The target was a nucleoside diphosphate kinase regulator from Burkholderiales. Its site combined strands, helices and loops, with nonpolar side chains lying among charged and polar ones.

Target sequence: MNHITNSFRVLNELDHVRIDRLLSRKGQAGDTLNELLDDADIVPPRQVPGDVVTMYTRVIVLDLADGAQRTLTLCYPEDADASAGFVSVLSPIGTALLGRRAGEETQWTTPTGAVQRLRIVELLFQPEASGDYTR

The starting design was a 72-residue minibinder with three helices, which met the target mainly through helix 3.

Starting sequence: MDYFREDLTEEEIEEVLREIFRRLLEDFRRGRSSDEWERILRRLMERRRGSLRFWLMYNELKMRLEEEMRRQ

Co-folded model of the target and the binder:
Amino acid sequence: MNHITNSFRVLNELDHVRIDRLLSRKGQAGDTLNELLDDADIVPPRQVPGDVVTMYTRVIVLDLADGAQRTLTLCYPEDADASAGFVSVLSPIGTALLGRRAGEETQWTTPTGAVQRLRIVELLFQPEASGDYTR
Amino acid sequence: MDYFREDLTEEEIEEVLREIFRRLLEDFRRGRSSDEWERILRRLMERRRGSLRFWLMYNELKMRLEEEMRRQ
């Protein structure tokens, strides 16, 4: 059974505030990330479940289109580096990952209109689970 | 360079993508039409549509291009 399209996203309070500020400055994040921020469960950092993809979480994802697994780290734009697997939260792929949990599927749409699906396989590092609540 | 060779490695595809975005930025800065490079990019996107690694690089380069265009 596929559960990913029906679950709320979970964000810690700091990430929510910081992303909201980023979107106000950029004006370009499109409706998907704004909708995510409006709909997400916002929790204190100490209450974030350990299986949630937060900012600077390192995660293994499975691309359901080609079967490849990759290690990604979700980050703010200034740290983006696709060759190192650092994916900006403002990118479609980063937006698709933010606030999802291990085991969930998520999706994003390519510029050509095709829907791409990812599965979040496991988290290798989550700042909150490691005691870093300030990032 | 043949951007559509079947035997390009993932590293070579990334190099091709970087070159395309560099050319798009050059055309923008010089006020030239970008139609040729946009057609090349669309063909590459179609051939690589199932590659997450390709889309990660594409998204980063697209964001950098947009930022550079705003600085103009």

All structures and binding effects described here were computed rather than measured, and they may be mistaken.

The first step, R42Y in binder helix 2, left predicted binding about the same. The arginine had made no steady contact, whereas the tyrosine rested against target T112. That added contact brought no clear benefit, so the starting sequence remained the working design.

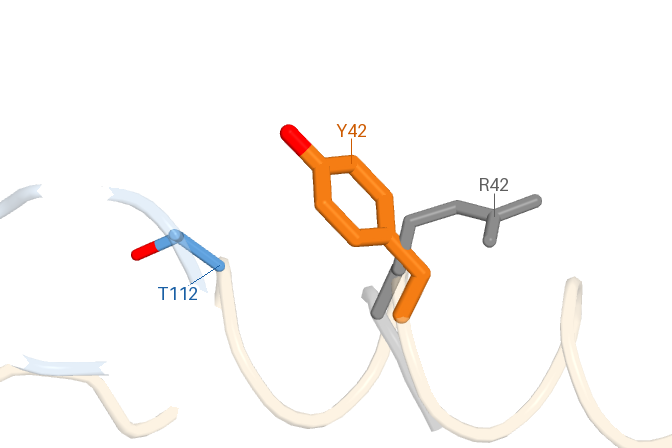
R42Y beside target T112, with the old side chain in gray, the new one in orange and the target residue in blue. Each close-up shows one of several predicted models, with close polar atoms joined by dashes; the text goes by what most predictions agree on, which may be fewer bonds.

With R18M, in helix 1, the binder was predicted to bind about as well as before. Methionine could not reproduce the arginine's hydrogen bond to target S83, which suggested that this bond contributed little. R18 stayed.

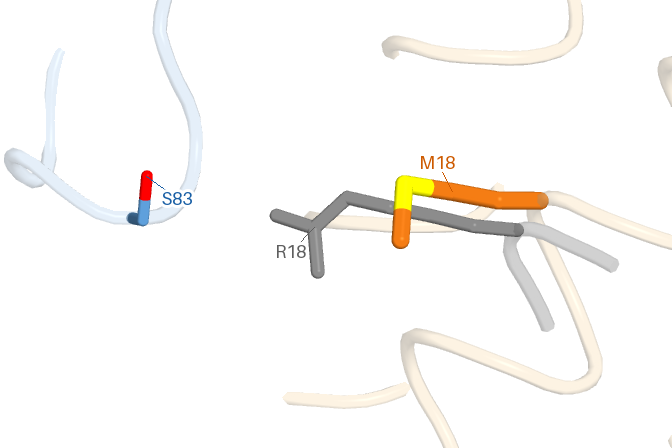
R18M with target S83.

Replacing binder R70 in helix 3, as R70M, also made no real difference to predicted binding. It removed a positive charge close to target K26, which the methionine only grazed. Elsewhere, hydrogen bonds from binder R18 to target S83 and from the binder L52 backbone to target D63 disappeared, perhaps offsetting any relief from repulsion. The replacement was not kept.

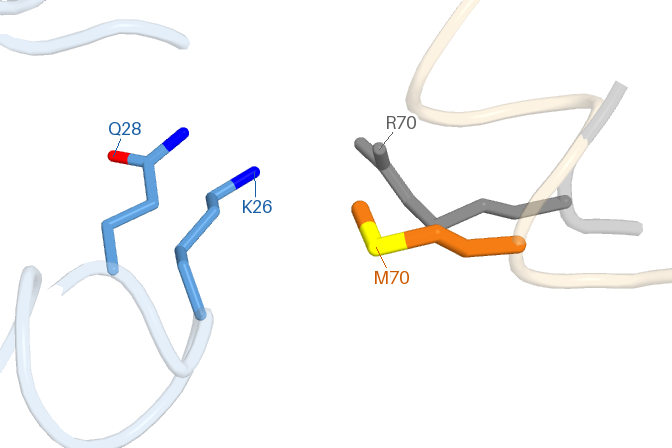
Binder R70M with target K26 and Q28.

The L56D variant was predicted to bind far worse and was discarded. From helix 3, the leucine had packed against target L72, V87 and I93; with aspartate there, the binder could not be placed reliably. A carboxylate is costly to strip of water, and this nonpolar patch probably offered nothing in return.

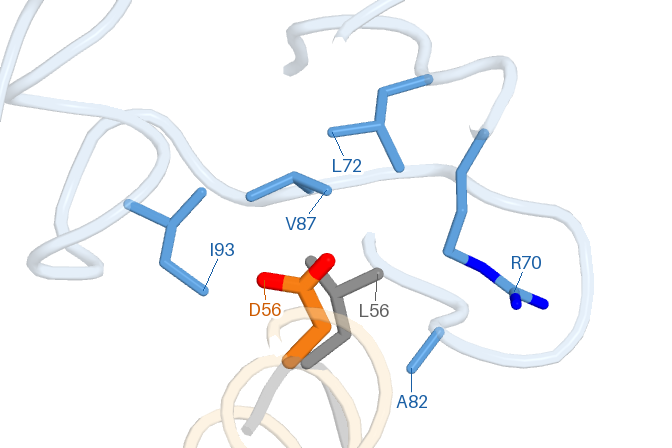
L56D laid onto the earlier design's pose, with target R70, L72, A82, V87 and I93.

Y58K, on the same helix, gave a binder predicted to bind far worse. The tyrosine had lain against target P111, and the lysine variant had no dependable binding position. Aromatic rings pack well on proline, so a flexible, charged chain was plausibly a poor substitute. Y58 was retained.

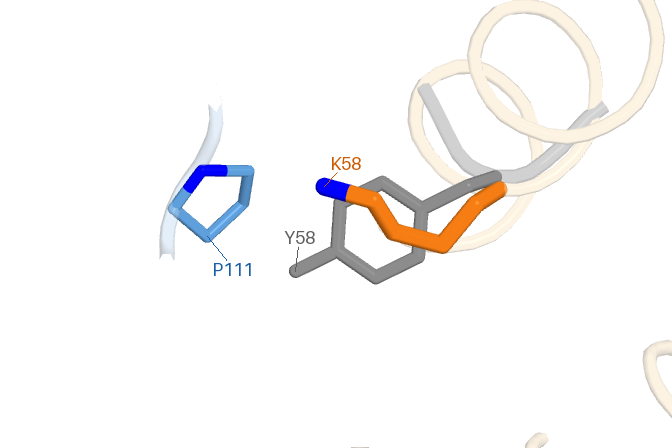
Y58K laid onto the earlier design's pose, with target P111.

The next step paired M57L with E60R in helix 3, and the result was predicted to bind far worse. Binder M57 had touched target A82, while binder E60 had packed against target D81 and A82 and hydrogen-bonded to the A82 backbone. Arginine might seem a better neighbor for the acidic D81, yet the variant found no convincing fit. Loss of the backbone bond was one possible cause, but the two replacements could not be judged separately, and neither was kept.

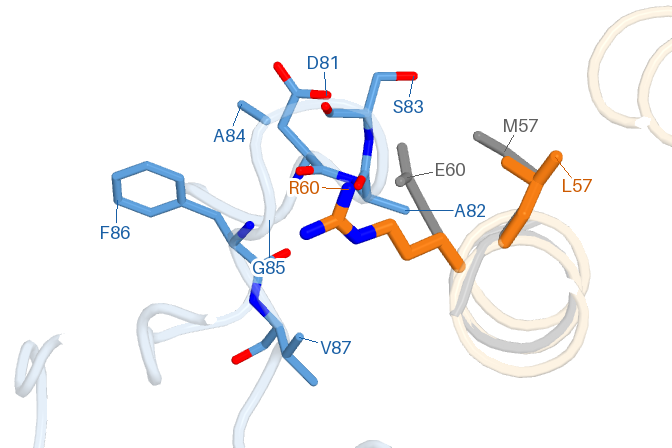
M57L and E60R laid onto the earlier design's pose, with target residues D81 through V87.

Combining Y58I with E60R likewise produced a variant predicted to bind far worse, and it was dropped. Its placement was uncertain, and it lacked both the ring that had met target P111 and the glutamate that had bonded to target A82. Although E60R was common to both pairs, it was never tested alone.

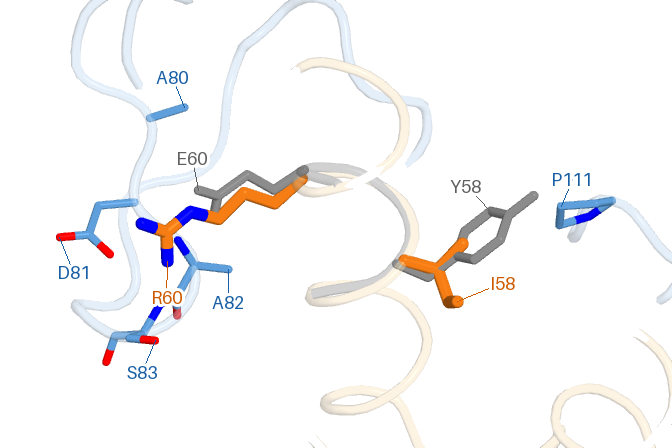
Y58I and E60R laid onto the earlier design's pose, with target A80, D81, A82, S83 and P111.

After N59W, in helix 3, the binder was predicted to bind better. The small asparagine had only brushed target S91, P92, I93 and W108, whereas tryptophan packed against target S91, P92 and P111. Its broad ring probably filled underused space near the prolines. Although binder M45 lost contact with target T112, N59W entered the working design.

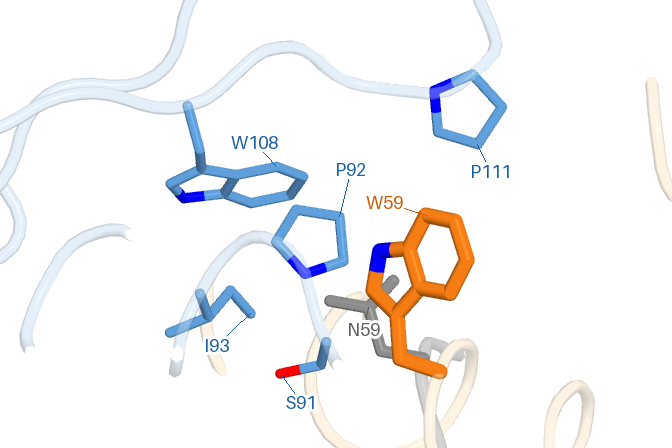
N59W with target S91, P92, I93, W108 and P111.

R53F, near the beginning of helix 3, improved predicted binding again and was carried forward. The arginine had held a positive charge close to target R70. Phenylalanine kept the packing there without the repulsion and also reached target A82, either of which could have helped. Binder E14 gained a hydrogen bond to target S83 and binder E60 met target A80, while the binder L52 backbone lost its bond to target D63.

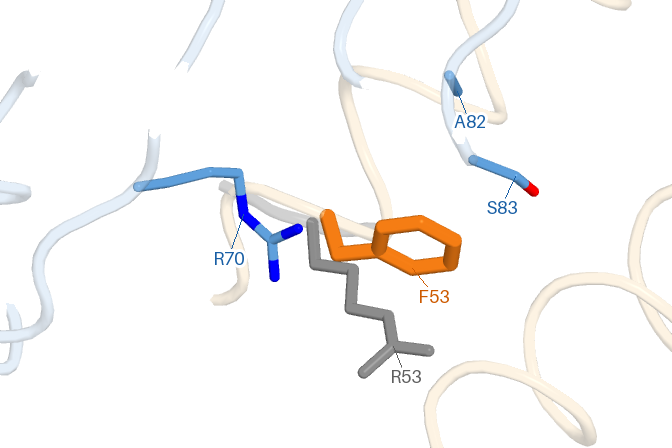
R53F with target R70, A82 and S83.

A further replacement at that position, F53L, was predicted to bind worse. Leucine still touched target R70 but no longer reached A82, and the bond between binder E14 and target S83 was lost. A nonpolar side chain alone apparently could not match the ring's reach or flat face, so F53 stayed.

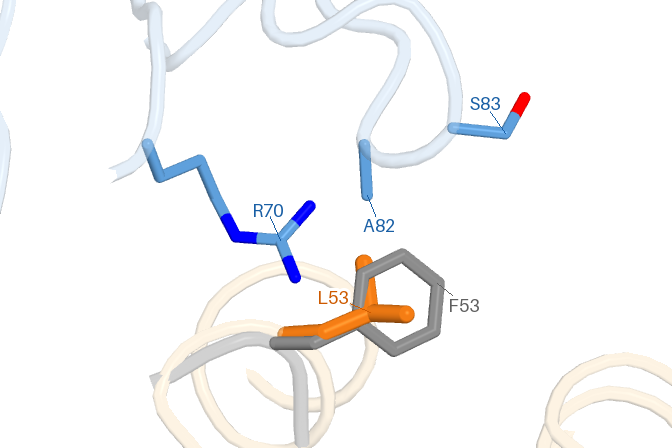
F53L with target R70, A82 and S83.

When L52K and F53H were made together, the binder was predicted to bind far worse. Binder L52 had packed against target R70 and L118, and binder F53 against target R70 and A82, but no trustworthy arrangement emerged for the variant. Lysine may have been repelled by target R70, and histidine offered a smaller, more polar ring. Their shares of the loss were unknown, and both were discarded.

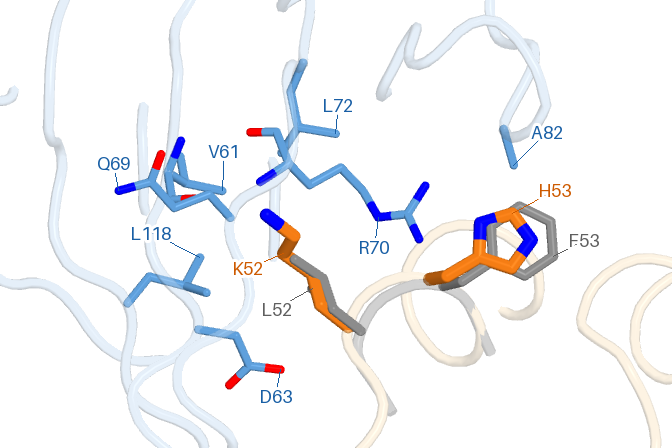
L52K and F53H laid onto the earlier design's pose, with target residues including D63, R70, A82 and L118.

F53D yielded a design predicted to bind worse, and it was set aside. The aspartate formed a salt bridge with target R70, but binder E10 lost its own bridge to that residue. Gone too were the ring's contact with target A82, the binder E14 bond to target S83 and the binder E60 contact with target A80. Exchanging one salt bridge for another seemingly did not repay these losses.

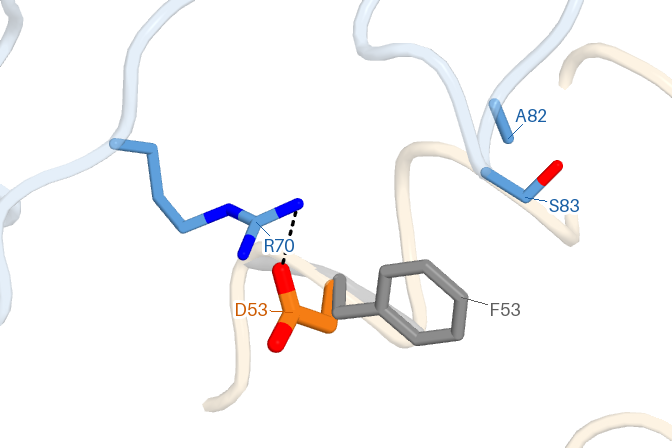
F53D with target R70, A82 and S83.

The binder carrying L52E and R70M was predicted to bind worse. Its new glutamate formed a salt bridge with target R70 but gave up the leucine's packing on that residue and on target L118. The methionine removed the like charge near target K26 and made no lasting contact. Because R70M had been neutral in an earlier background, L52E was the likelier cause. Neither was adopted.

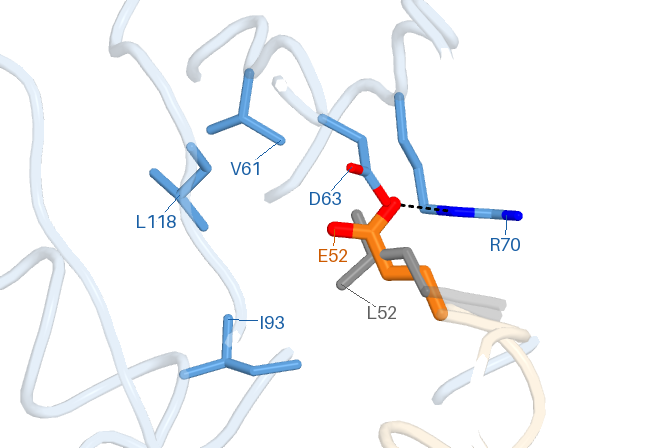
L52E with target V61, D63, R70, I93 and L118.

E14R in helix 1 and M63I in helix 3 came together, and this variant was predicted to bind better. The arginine only skimmed target S83, where the glutamate had made a hydrogen bond. Isoleucine packed against target L90 and S91 as methionine had, and binder L56 gained contact with target A82. The stiffer, branched side chain may have seated the helix better, but the contacts did not clearly explain the gain or assign it to either replacement. Both joined the working design.

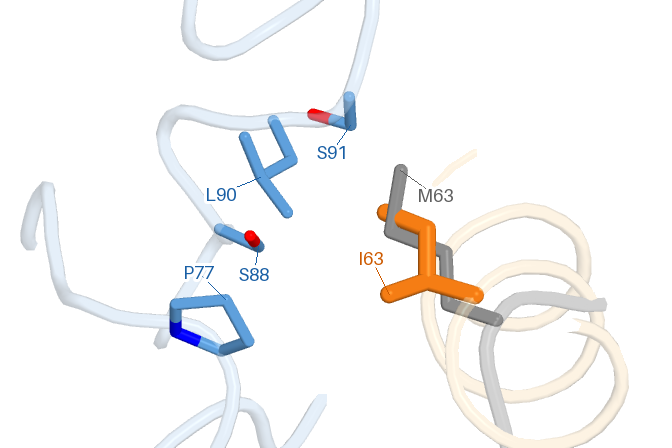
M63I with target P77, S88, L90 and S91.

Predicted binding was essentially unchanged by R14H. Histidine restored a hydrogen bond to target S83, which binder F53 now touched as well. In exchange, binder M45 and L52 lost their packing on target T112 and R70, respectively, and binder R49 lost its backbone bond to target Q116. These shifts may have canceled, and R14 remained.

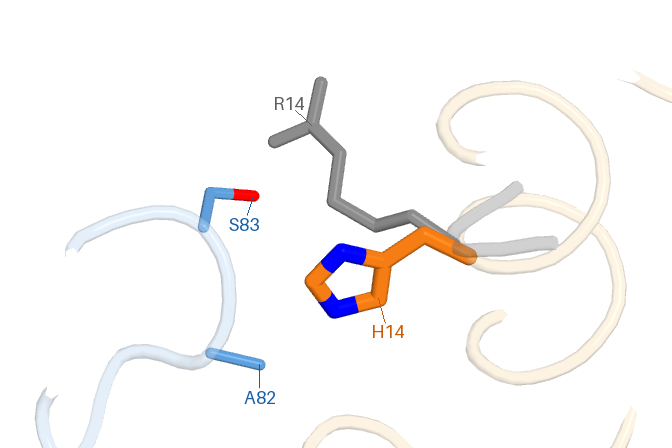
R14H with target A82 and S83.

The R14A variant was predicted to bind about as well as the working design and was not adopted. Alanine gave up even the arginine's faint contact with target S83, so the arginine itself appeared to add little. The earlier gain therefore probably came from M63I or from removing the glutamate.

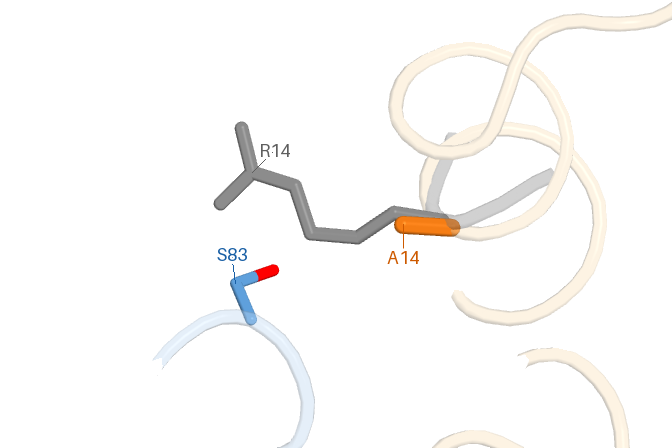
R14A with target S83.

The best design overall carried E14R, R53F, N59W and M63I. It was predicted to bind far better than the starting design, and its interface was modeled with confidence.

Final sequence: MDYFREDLTEEEIREVLREIFRRLLEDFRRGRSSDEWERILRRLMERRRGSLFFWLMYWELKIRLEEEMRRQ

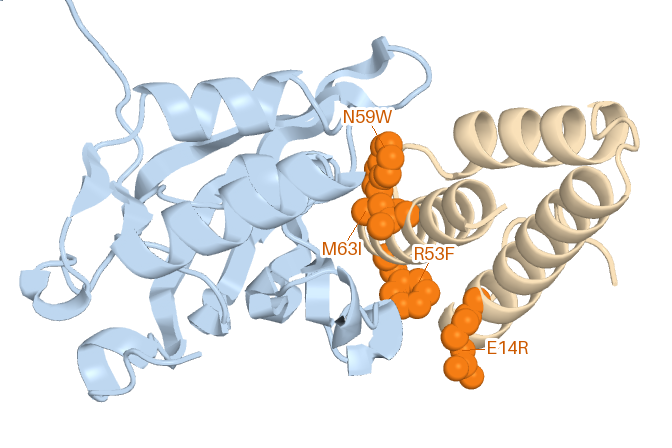
The whole final complex, with the target in pale blue, the binder in pale orange and the side chains that differ from the start as orange spheres.

Taken together, the predictions favored a binder whose helix 3 presented a broad aromatic and aliphatic face. They favored leucine at binder position 56 against target L72, V87 and I93, leucine at 52 against target R70 and L118, and phenylalanine at 53 spanning target R70 and A82. Around target P111 they favored the rings of binder Y58 and W59, alongside W55, which was never varied. Isoleucine suited binder position 63, and binder M57 and E60 were best left in place, although that evidence came only from paired replacements.

Binder positions 14, 18, 42 and 70 tolerated the alternatives tried. The changes to avoid were those that put charge in place of packing at binder positions 52, 53, 56 and 58: every variant that did so was predicted to bind worse, even when it formed a new salt bridge.